A walk-through of design changes in a minibinder for a bacterial periplasmic heavy metal sensor

The target is a periplasmic heavy metal sensor from bacteria, and the sequence shown may be only one domain of it.

Target sequence: MRKIVLIFVAIVLLGQSAWADRPMSPDERRDRVEAVIIGKFANELELTPDDAEKFYPRLRQFRLETEEMQRELTNARSRLDELSAQNSSGTKDELKALITRTKDLQTGILEKRELLLTDLAEFLTPQQVSRCAILLDDIPRRIRQFMDERGGAGGPPPKRPEGRRPRQAR

Starting binder, the first template: DDPDEAIDELLDFLDDWAKSSFDDEDLDELFDLIEEAFDVARSMSPDDADEKEELYEAASDVLDVLSSWFGVDPSFFRR

Folding the sequences together gives this model.
């Protein structure tokens, strides 16, 4: 029960994620999912209220700083795929620039993650920092697995007129 | 077949997931529920087009927020 109380307190202290029984708008739904993610960190790390007040602003800042880098990385990878499909020798300079930019973005995101974990170590135990790192690694790995299992096209399978077998991993 | 029930089940599971210890089985079940929401939407009658679109959007929003939070490429997600 202490873990559940701490999750509830952390959600309330962040203020904007409390929920209504009414039909949800898209914005309210997204806020609810964010509150769930925040609660997962609080529960897994067993944060005290004092630690939660220090932790969540830092996690939010990490997300804000990496969000643009992630979007830019996505765009660069899409452009690389386009150039690969063209197989044009006239794009050698653009290909090299995109490979370099992709590497720089990946490195920058990892640097931001390392700075977050180092900063957290100032007030969290090594076990708590380790558990935070595990969540930041394992959940995105499972998300990527989910996308791969759905056929590698990056979305749900197209609809079929015939019946389908029950969903399973591919 | 009730699209509101499908998304409510997913959101209720998310609330429980937040309160549980991290476990690979619970994470797998979370993504099974996301996939089931997409499957329910896909199977809906054309007569329920507005509800079908709402369920797709709701499931996509859950997946989008998770992906954005954890740094997975959100441009590959279907809306």
């Amino acid at each position: 029960m202490r873990k559940i109380v701490l999750i509830f307190v952390a959600i309330v202290l962040l203020g904007q994620s409390a929920w209504a029984d009414r039909p949800m708008s898209p914005d309210e739904r997204r806020d609810r999912v964010e509150a769930v993610i925040i609660g997962k960190f609080a529960n897994e790390l067993e944060l005290t209220p004092d630690d939660a007040e220090k932790f969540y602003p830092r996690l939010r800042q990490f997300r804000l700083e990496t969000e643009e880098m992630q979007r830019e990385l996505t765009n660069a990878r899409s452009r690389l795929d386009e150039l690969s499909a063209q197989n044009s020798s006239g794009t050698k300079d653009e290909l090299k620039a995109l490979i370099t930019r992709t590497k720089d973005l990946q490195t920058g995101i990892l640097e931001k993650r390392e700075l977050l974990l180092t900063d957290l170590a100032e007030f969290l135990t090594p076990q708590q920092v380790s558990r935070c790192a595990i969540l930041l690694d394992d959940i995105p790995r499972r998300i990527r697995q989910f996308m791969d299992e759905r056929g590698g096209a990056g979305g749900p399978p197209p609809k079929r007129p015939e019946g389908r077998r029950p969903r399973q991993a591919r | 077949d009730d699209p509101d029930e499908a998304i409510d089940e997913l959101l209720d599971f998310l609330d429980d997931w937040a309160k549980s210890s991290f476990d690979d089985e619970d994470l797998d079940e979370l993504f099974d529920l996301i996939e089931e929401a997409f499957d329910v939407a896909r199977s809906m009658s054309p007569d329920d087009a507005d509800e079908k679109e709402e369920l797709y959007e709701a499931a996509s929003d859950v997946l989008d927020v998770l992906s954005s939070w954890f740094g997975v490429d959100p441009s590959f997600f279907r809306r």

Nothing here was measured at the bench: the structures and the effects on binding are all computed predictions.

The first candidate carried two swaps, E35D on helix 2 and A58S on helix 3. With E35D and A58S together, the predicted affinity of the binder for the target stayed about where it was. In the template, binder E35 lay against target F146 and formed salt bridges with target R150 and R167. The shorter D35 kept only the F146 contact. At position 58, alanine had rested on target R29, and serine added a hydrogen bond to it. The loss and the gain may have offset each other, but the pair cannot be separated. The template stayed as it was.

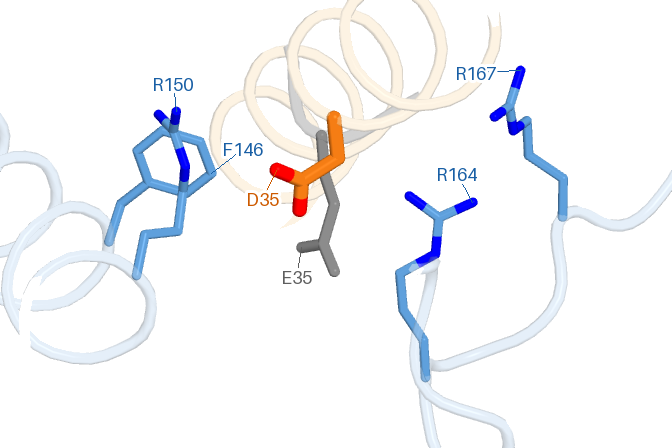
E35D, with the old side chain in gray, the new one in orange and target residues F146, R150, R164 and R167 in blue. Dashes in these pictures mark polar contacts in a single prediction; only those that persist from model to model count as bonds in the text.

The next candidate changed two leucines on helix 1, L11Q and L14V. Tried together, they made binding to the target drop sharply, per the model. L11 had covered target R32 and L14 had rested on target V36. Q11 held no lasting contact with the target, and V14 only grazed R32. Nearby, binder W17 also lost its contacts with target K40 and I139. A likely reason is the loss of greasy surface, since glutamine is polar and valine is smaller than leucine. Neither swap was kept.

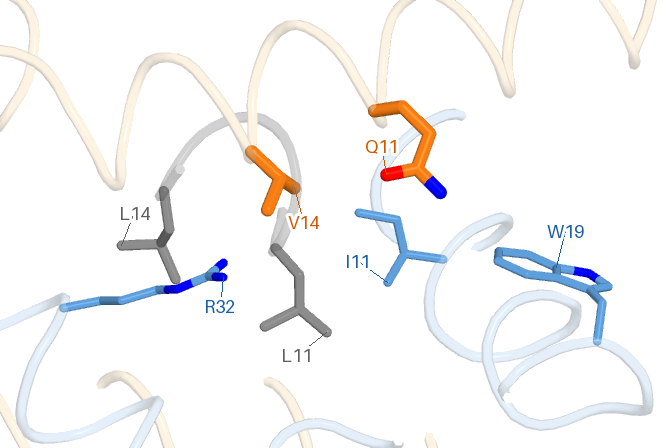
L11Q and L14V, with the old binder laid onto the new pose and target residues I11, W19 and R32 drawn.

Helix 1 was changed again in a candidate with L11E and D15E. Predicted binding affinity following these swaps turned out lower. E11 gave up the contact with target R32 for a salt bridge with target R29, while E15 kept the salt bridge that D15 had made with R32 and also lay along that residue. Elsewhere, binder L14 came away from target V36, and W17 came away from I139. Charge suits a patch of arginines on paper, but here it probably did not repay the greasy contact lost. The template still held L11 and D15.

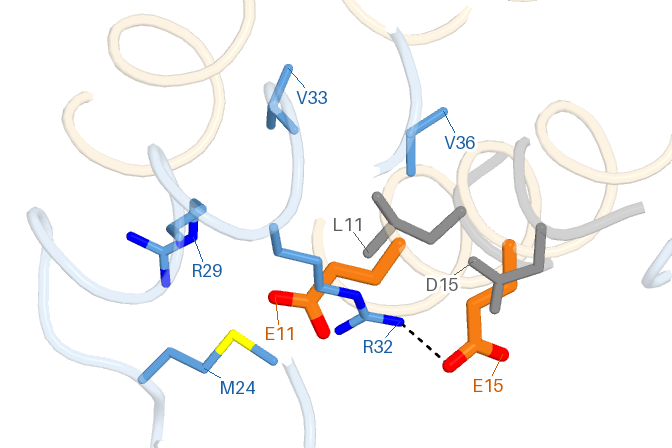
L11E and D15E beside target residues M24, R29, R32, V33 and V36.

Attention then returned to position 35 on helix 2, this time with a single swap, E35L. The short version for E35L: likely better binding, by a clear margin. The glutamate's salt bridges with target R150 and R167 disappeared, while L35 kept the contact with target F146. The binding pose shifted a little, and binder L27 gained a contact with target I143. The inference is that a greasy side chain suits the aromatic F146 better than a charged one, even at the price of two charge pairs. The template now carried L35.

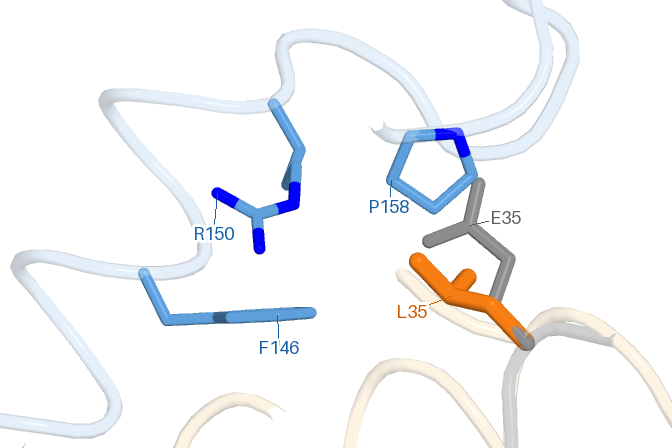
E35L, with the old binder laid onto the new pose and target residues F146, R150 and P158 drawn.

On that new template, a candidate combined E29D on helix 2 with F70I on helix 3. With E29D and F70I, the predicted affinity of the binder for the target fell a long way. E29 had touched target P166 only lightly, and D29 made no lasting contact at all. F70 had been far busier, lying against target I37, F41, I139, P140 and I143. I70 kept only P140 and I143. The smaller, non-aromatic side chain probably left part of this greasy pocket uncovered, though this pair alone cannot prove which swap was to blame. Both were dropped.

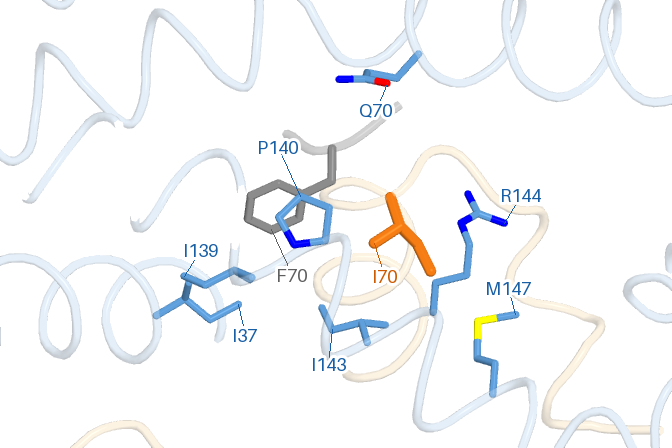
F70I beside target residues I37, Q70, I139, P140, I143, R144 and M147.

Position 58 on helix 3 came up again, now as A58G. Tried alone, it made binding to the target drop, per the model. A58 had rested on target R29, whereas G58 made only fleeting contact with R29 and V12. Glycine has no side chain to offer and tends to loosen a helix, so either effect could have contributed. The template kept A58.

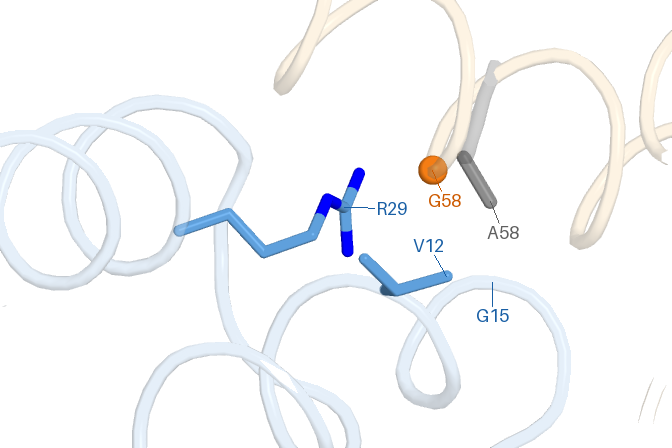
A58G beside target residues V12, G15 and R29.

The next swap, L63F, also sat on helix 3. Predicted binding affinity following L63F turned out lower. In the template, L63 had no lasting contact with the target, while F63 reached target I143, F146 and M147. The pose moved as well: binder L27 lost I143 and D28 lost F146, although F31, L35 and L66 each gained a contact. On a simple tally this should have looked favorable, so the contacts do not explain the drop. L63 remained in the template.

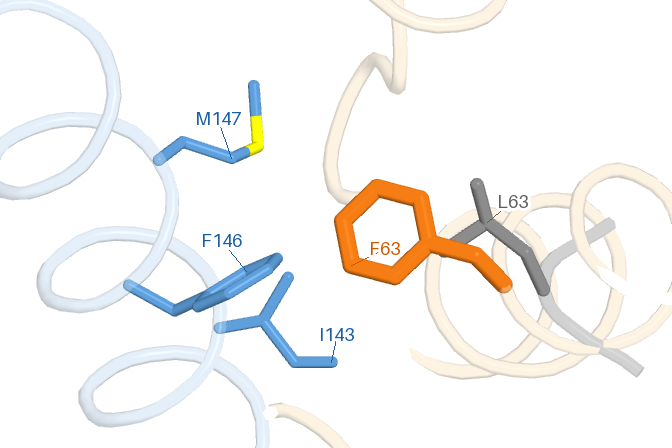
L63F, with the old binder laid onto the new pose and target residues I143, F146 and M147 drawn.

Two helix 1 swaps came next, L11F and K19N. The short version for L11F with K19N: likely better binding, again by a clear margin. L11 had touched only target R32, while F11 spread over R29, R32 and V33. At position 19, the lysine's backbone had hydrogen-bonded to target N43, and N19 merely brushed that residue. A larger aromatic ring can cover both arginine side chains and a neighboring valine, which may account for the gain, but K19N was never tried by itself. Both swaps entered the template, which now carried F11, N19 and L35.

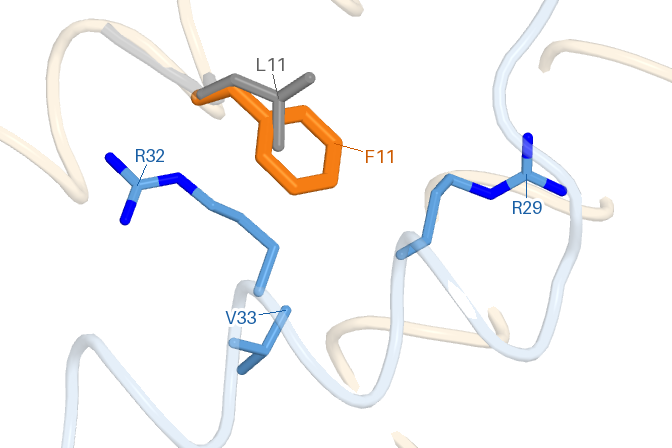
L11F beside target residues R29, R32 and V33.

The following candidate carried W17F, near the end of helix 1. With W17F, the predicted affinity of the binder for the target fell. W17 had lain against target V36, I37 and K40, and its backbone had hydrogen-bonded to K40. F17 kept both contacts with K40 but lost V36 and I37. Phenylalanine is aromatic too, but smaller than tryptophan, so it probably could not cover the same greasy stretch. The template kept W17.

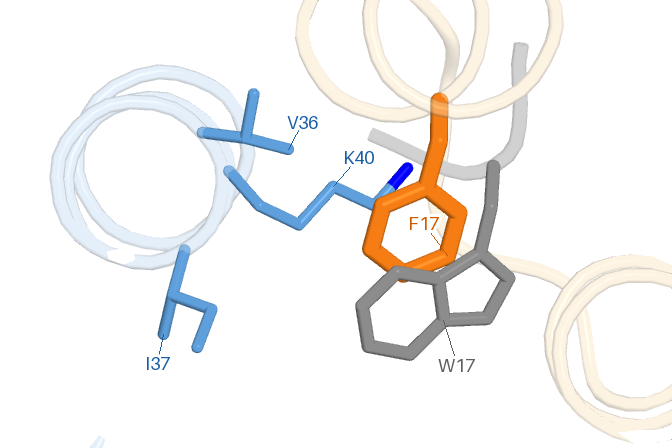
W17F beside target residues V36, I37 and K40.

Next came A18Q on helix 1 together with F31L on helix 2. Tried as a pair, they left binding to the target about steady, per the model. Q18 kept alanine's contact with target V36 and added G39. L31 still lay against I143 and F146, as F31 had. Around them, binder W17 and L66 both lost contact with target I37, while S20 gained a hydrogen bond to K40. Leucine is also greasy, which may be why the position 31 contacts survived. With no clear gain, neither swap was adopted.

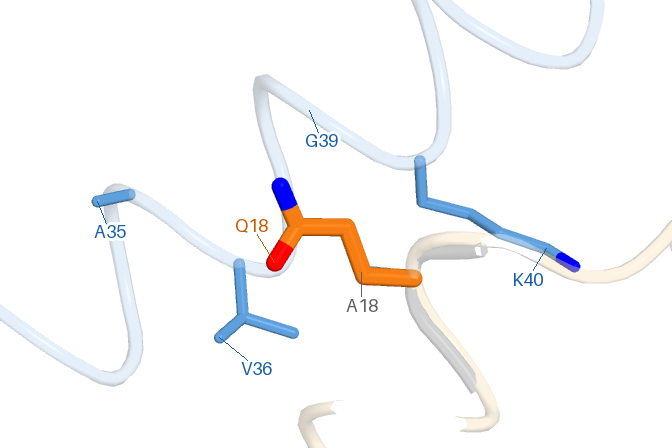
A18Q beside target residues A35, V36, G39 and K40.

L63F was then tested a second time, now alongside F11 and N19. Predicted binding affinity following L63F turned out lower once more. L63 still had no lasting contact with the target, and F63 now reached only M147. Binder F31 also gained M147, but F77 lost F146. The new ring added little contact of its own, and its bulk may have disturbed the fit around it. The template stayed unchanged.

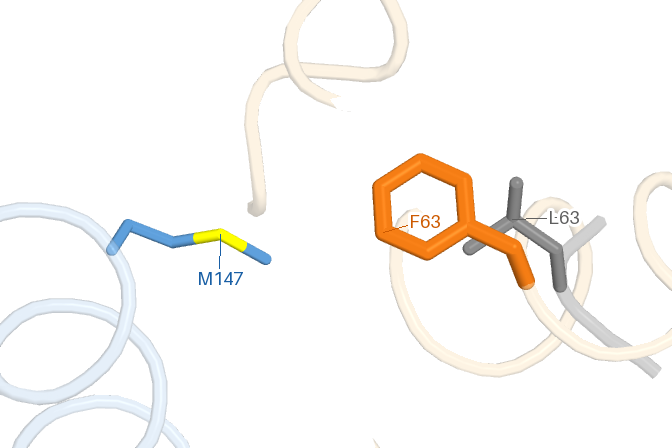
L63F beside target residue M147.

Position 70 on helix 3 was revisited with a single swap, F70M. The short version for F70M: likely much worse binding. Of the five target residues F70 had touched, M70 kept I139 and I143 and lost I37, F41 and P140. Binder V72 picked up P140, and W69 picked up R60, but W17 lost I37 and D73 lost its hydrogen bond to S78. Methionine is greasy but flexible and not aromatic, so it probably filled the pocket less well than a flat, rigid ring. F70 stayed.

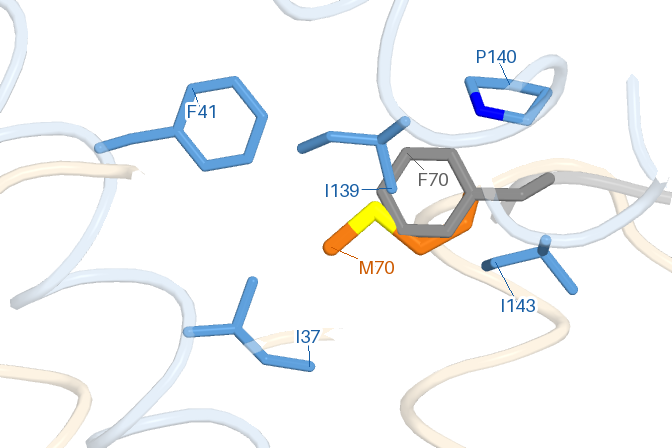
F70M beside target residues I37, F41, I139, P140 and I143.

Another candidate paired W17F on helix 1 with V65T on helix 3. With W17F and V65T, the predicted affinity of the binder for the target fell a long way. F17 again kept target K40 and lost V36 and I37. V65 had rested on target R30, V33 and E34, while the more polar T65 kept only V33. Binder F11 also lost V33, and D61 lost its packing against R30. W17F had already lowered the prediction by itself, so it probably supplied part of this drop; the share due to V65T is unclear. The template kept both original residues.

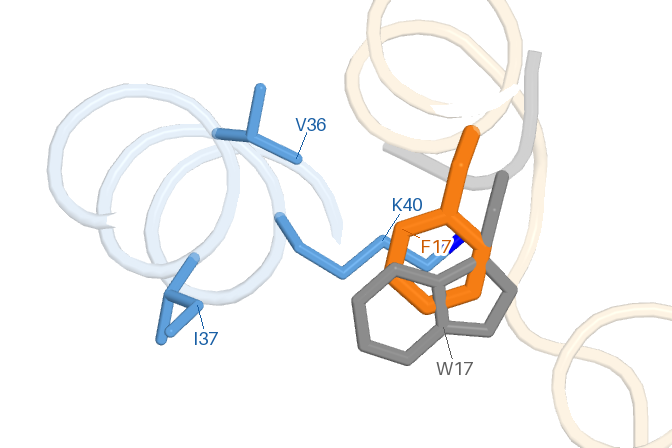
W17F beside target residues V36, I37 and K40.

The next pair was D28E on helix 2 and G71E in the loop after helix 3. Tried together, they made binding to the target drop, per the model. D28 had formed a salt bridge with target R142 and lain against F146, with target E149 uncomfortably near. E28 kept only F146. G71 had barely met target Q70 and T74, whereas E71 rested on Q70 and formed a salt bridge with R144. On helix 1, L14 lost V36 and W17 lost I37. Those lost greasy contacts may have outweighed the new charge pair, but the two swaps cannot be told apart. Neither was carried forward.

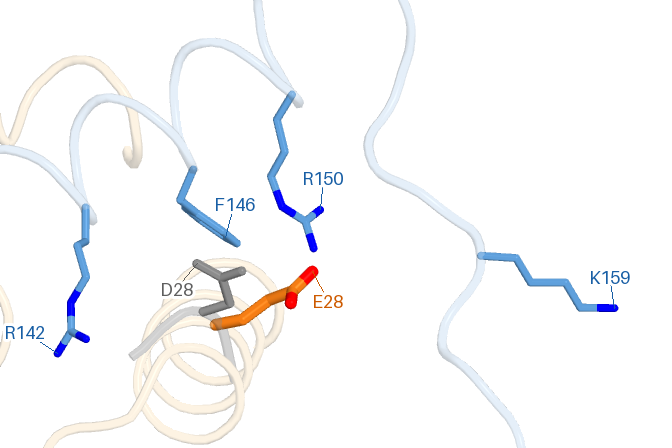
D28E beside target residues R142, F146, R150 and K159.

A lone swap followed at the start of helix 2, D24E. Predicted binding affinity following D24E turned out about unchanged. Both side chains lay along target R142. The longer E24 also came close to target D138, which has the same negative charge, and binder L27 lost I143. Keeping an acid beside R142 may explain why so little changed. The template kept D24.

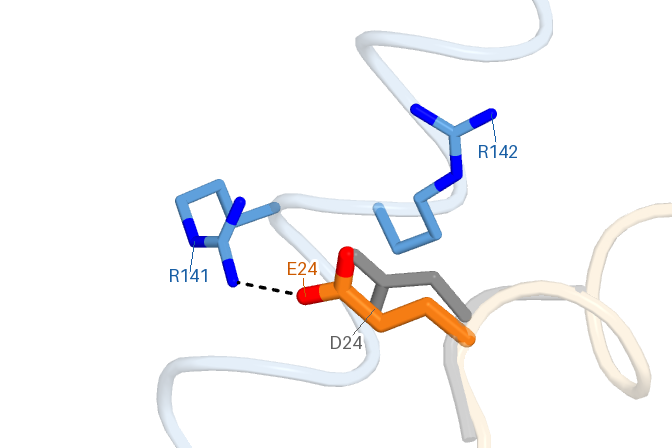
D24E beside target residues R141 and R142.

Position 70 was tried once more, as F70L. The short version for F70L: likely worse binding. L70 held on to target I37 and I139 but lost F41, P140 and I143. Binder W69 gained a hydrogen bond to E34 and a contact with R60. Leucine is greasy yet lacks the ring, and as with methionine it probably left part of the pocket uncovered. F70 remained in the template.

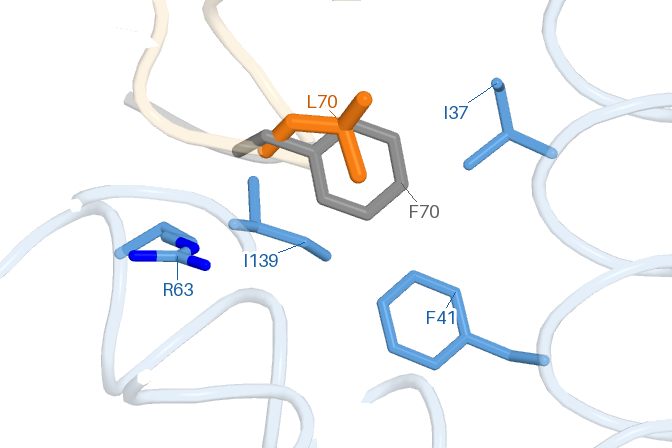
F70L, with the old binder laid onto the new pose and target residues I37, F41, R63 and I139 drawn.

The next candidate joined A18Q on helix 1 to V65T on helix 3. With A18Q and V65T, the predicted affinity of the binder for the target stayed about where it was. Q18 kept V36, added G39, and its backbone hydrogen-bonded to target N43. T65 lost R30 but kept V33 and E34. Threonine still has a methyl group to offer, which may be why much of the valine's contact survived. The template did not change.

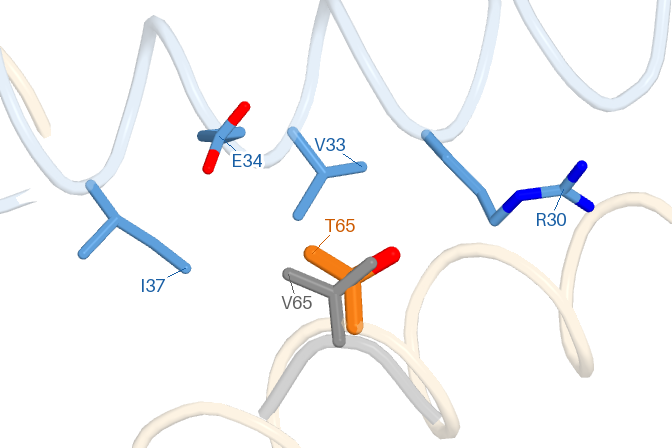
V65T beside target residues R30, V33, E34 and I37.

A18Q then returned with P74A, at the start of helix 4. Tried together, they left binding to the target about steady, per the model. Q18 again touched V36 and G39. P74 had only skimmed target T74, and A74 lost even that. Little contact was at stake at position 74, which fits the small effect. Neither swap was taken up.

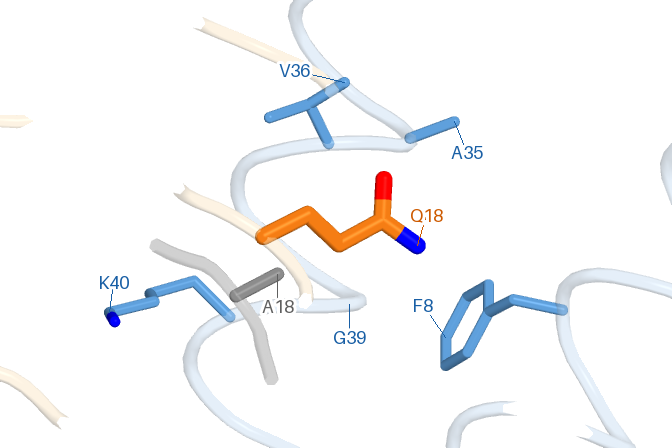
A18Q beside target residues F8, A35, V36, G39 and K40.

The best design overall was therefore the template carrying E35L, L11F and K19N, and its binding was predicted to be far better than that of the starting binder.

Final binder: DDPDEAIDELFDFLDDWANSSFDDEDLDELFDLILEAFDVARSMSPDDADEKEELYEAASDVLDVLSSWFGVDPSFFRR

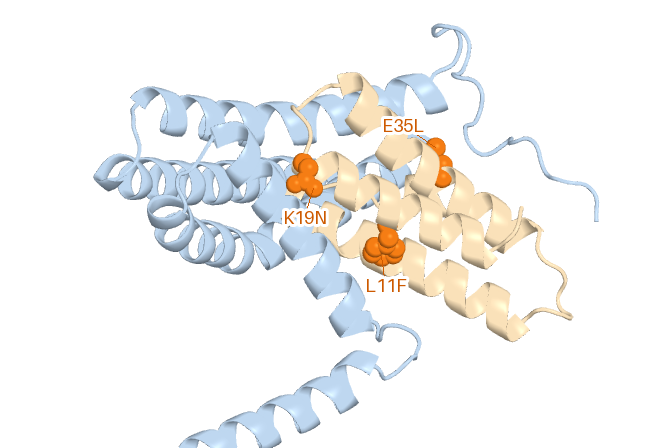
The whole final complex, with the target in pale blue, the binder in pale orange and the side chains that differ from the start as orange spheres.

What does this target seem to want from a binder? Above all, the predictions favor large greasy side chains along its helical surface. Position 70 gives the clearest lesson: phenylalanine reaches I37, F41, I139, P140 and I143, and leucine and methionine each lowered the prediction when tried alone. Isoleucine did so alongside a second swap. Position 17 favors tryptophan, which covers V36 and I37 as well as K40; phenylalanine fell short. Position 35 favors leucine against F146 over the original glutamate.

Position 11 appears to favor phenylalanine over R29, R32 and V33, while glutamine and glutamate came with losses. Each of those swaps had a partner, so the lesson is probable rather than proven. Leucine at 14, against V36, looks worth keeping on similar evidence.

Acids still have a place where they face the target's arginines. In the final model D15 pairs with R32, D28 with R142, D61 with R29 and R30, and D64 with R30. Positions 61 and 64 were never varied, so their value is inferred from contacts alone. An acid is not a substitute for a greasy contact, however, as positions 11 and 35 both suggest.

Some positions seem forgiving. Aspartate and glutamate were about equal at 24, and glutamine at 18 appeared only in pairs that changed little. Small side chains suit position 58, but glycine there is best avoided. So is phenylalanine at 63, which lowered the prediction on two different templates even though it added contact with the target: more contact did not always mean better predicted binding.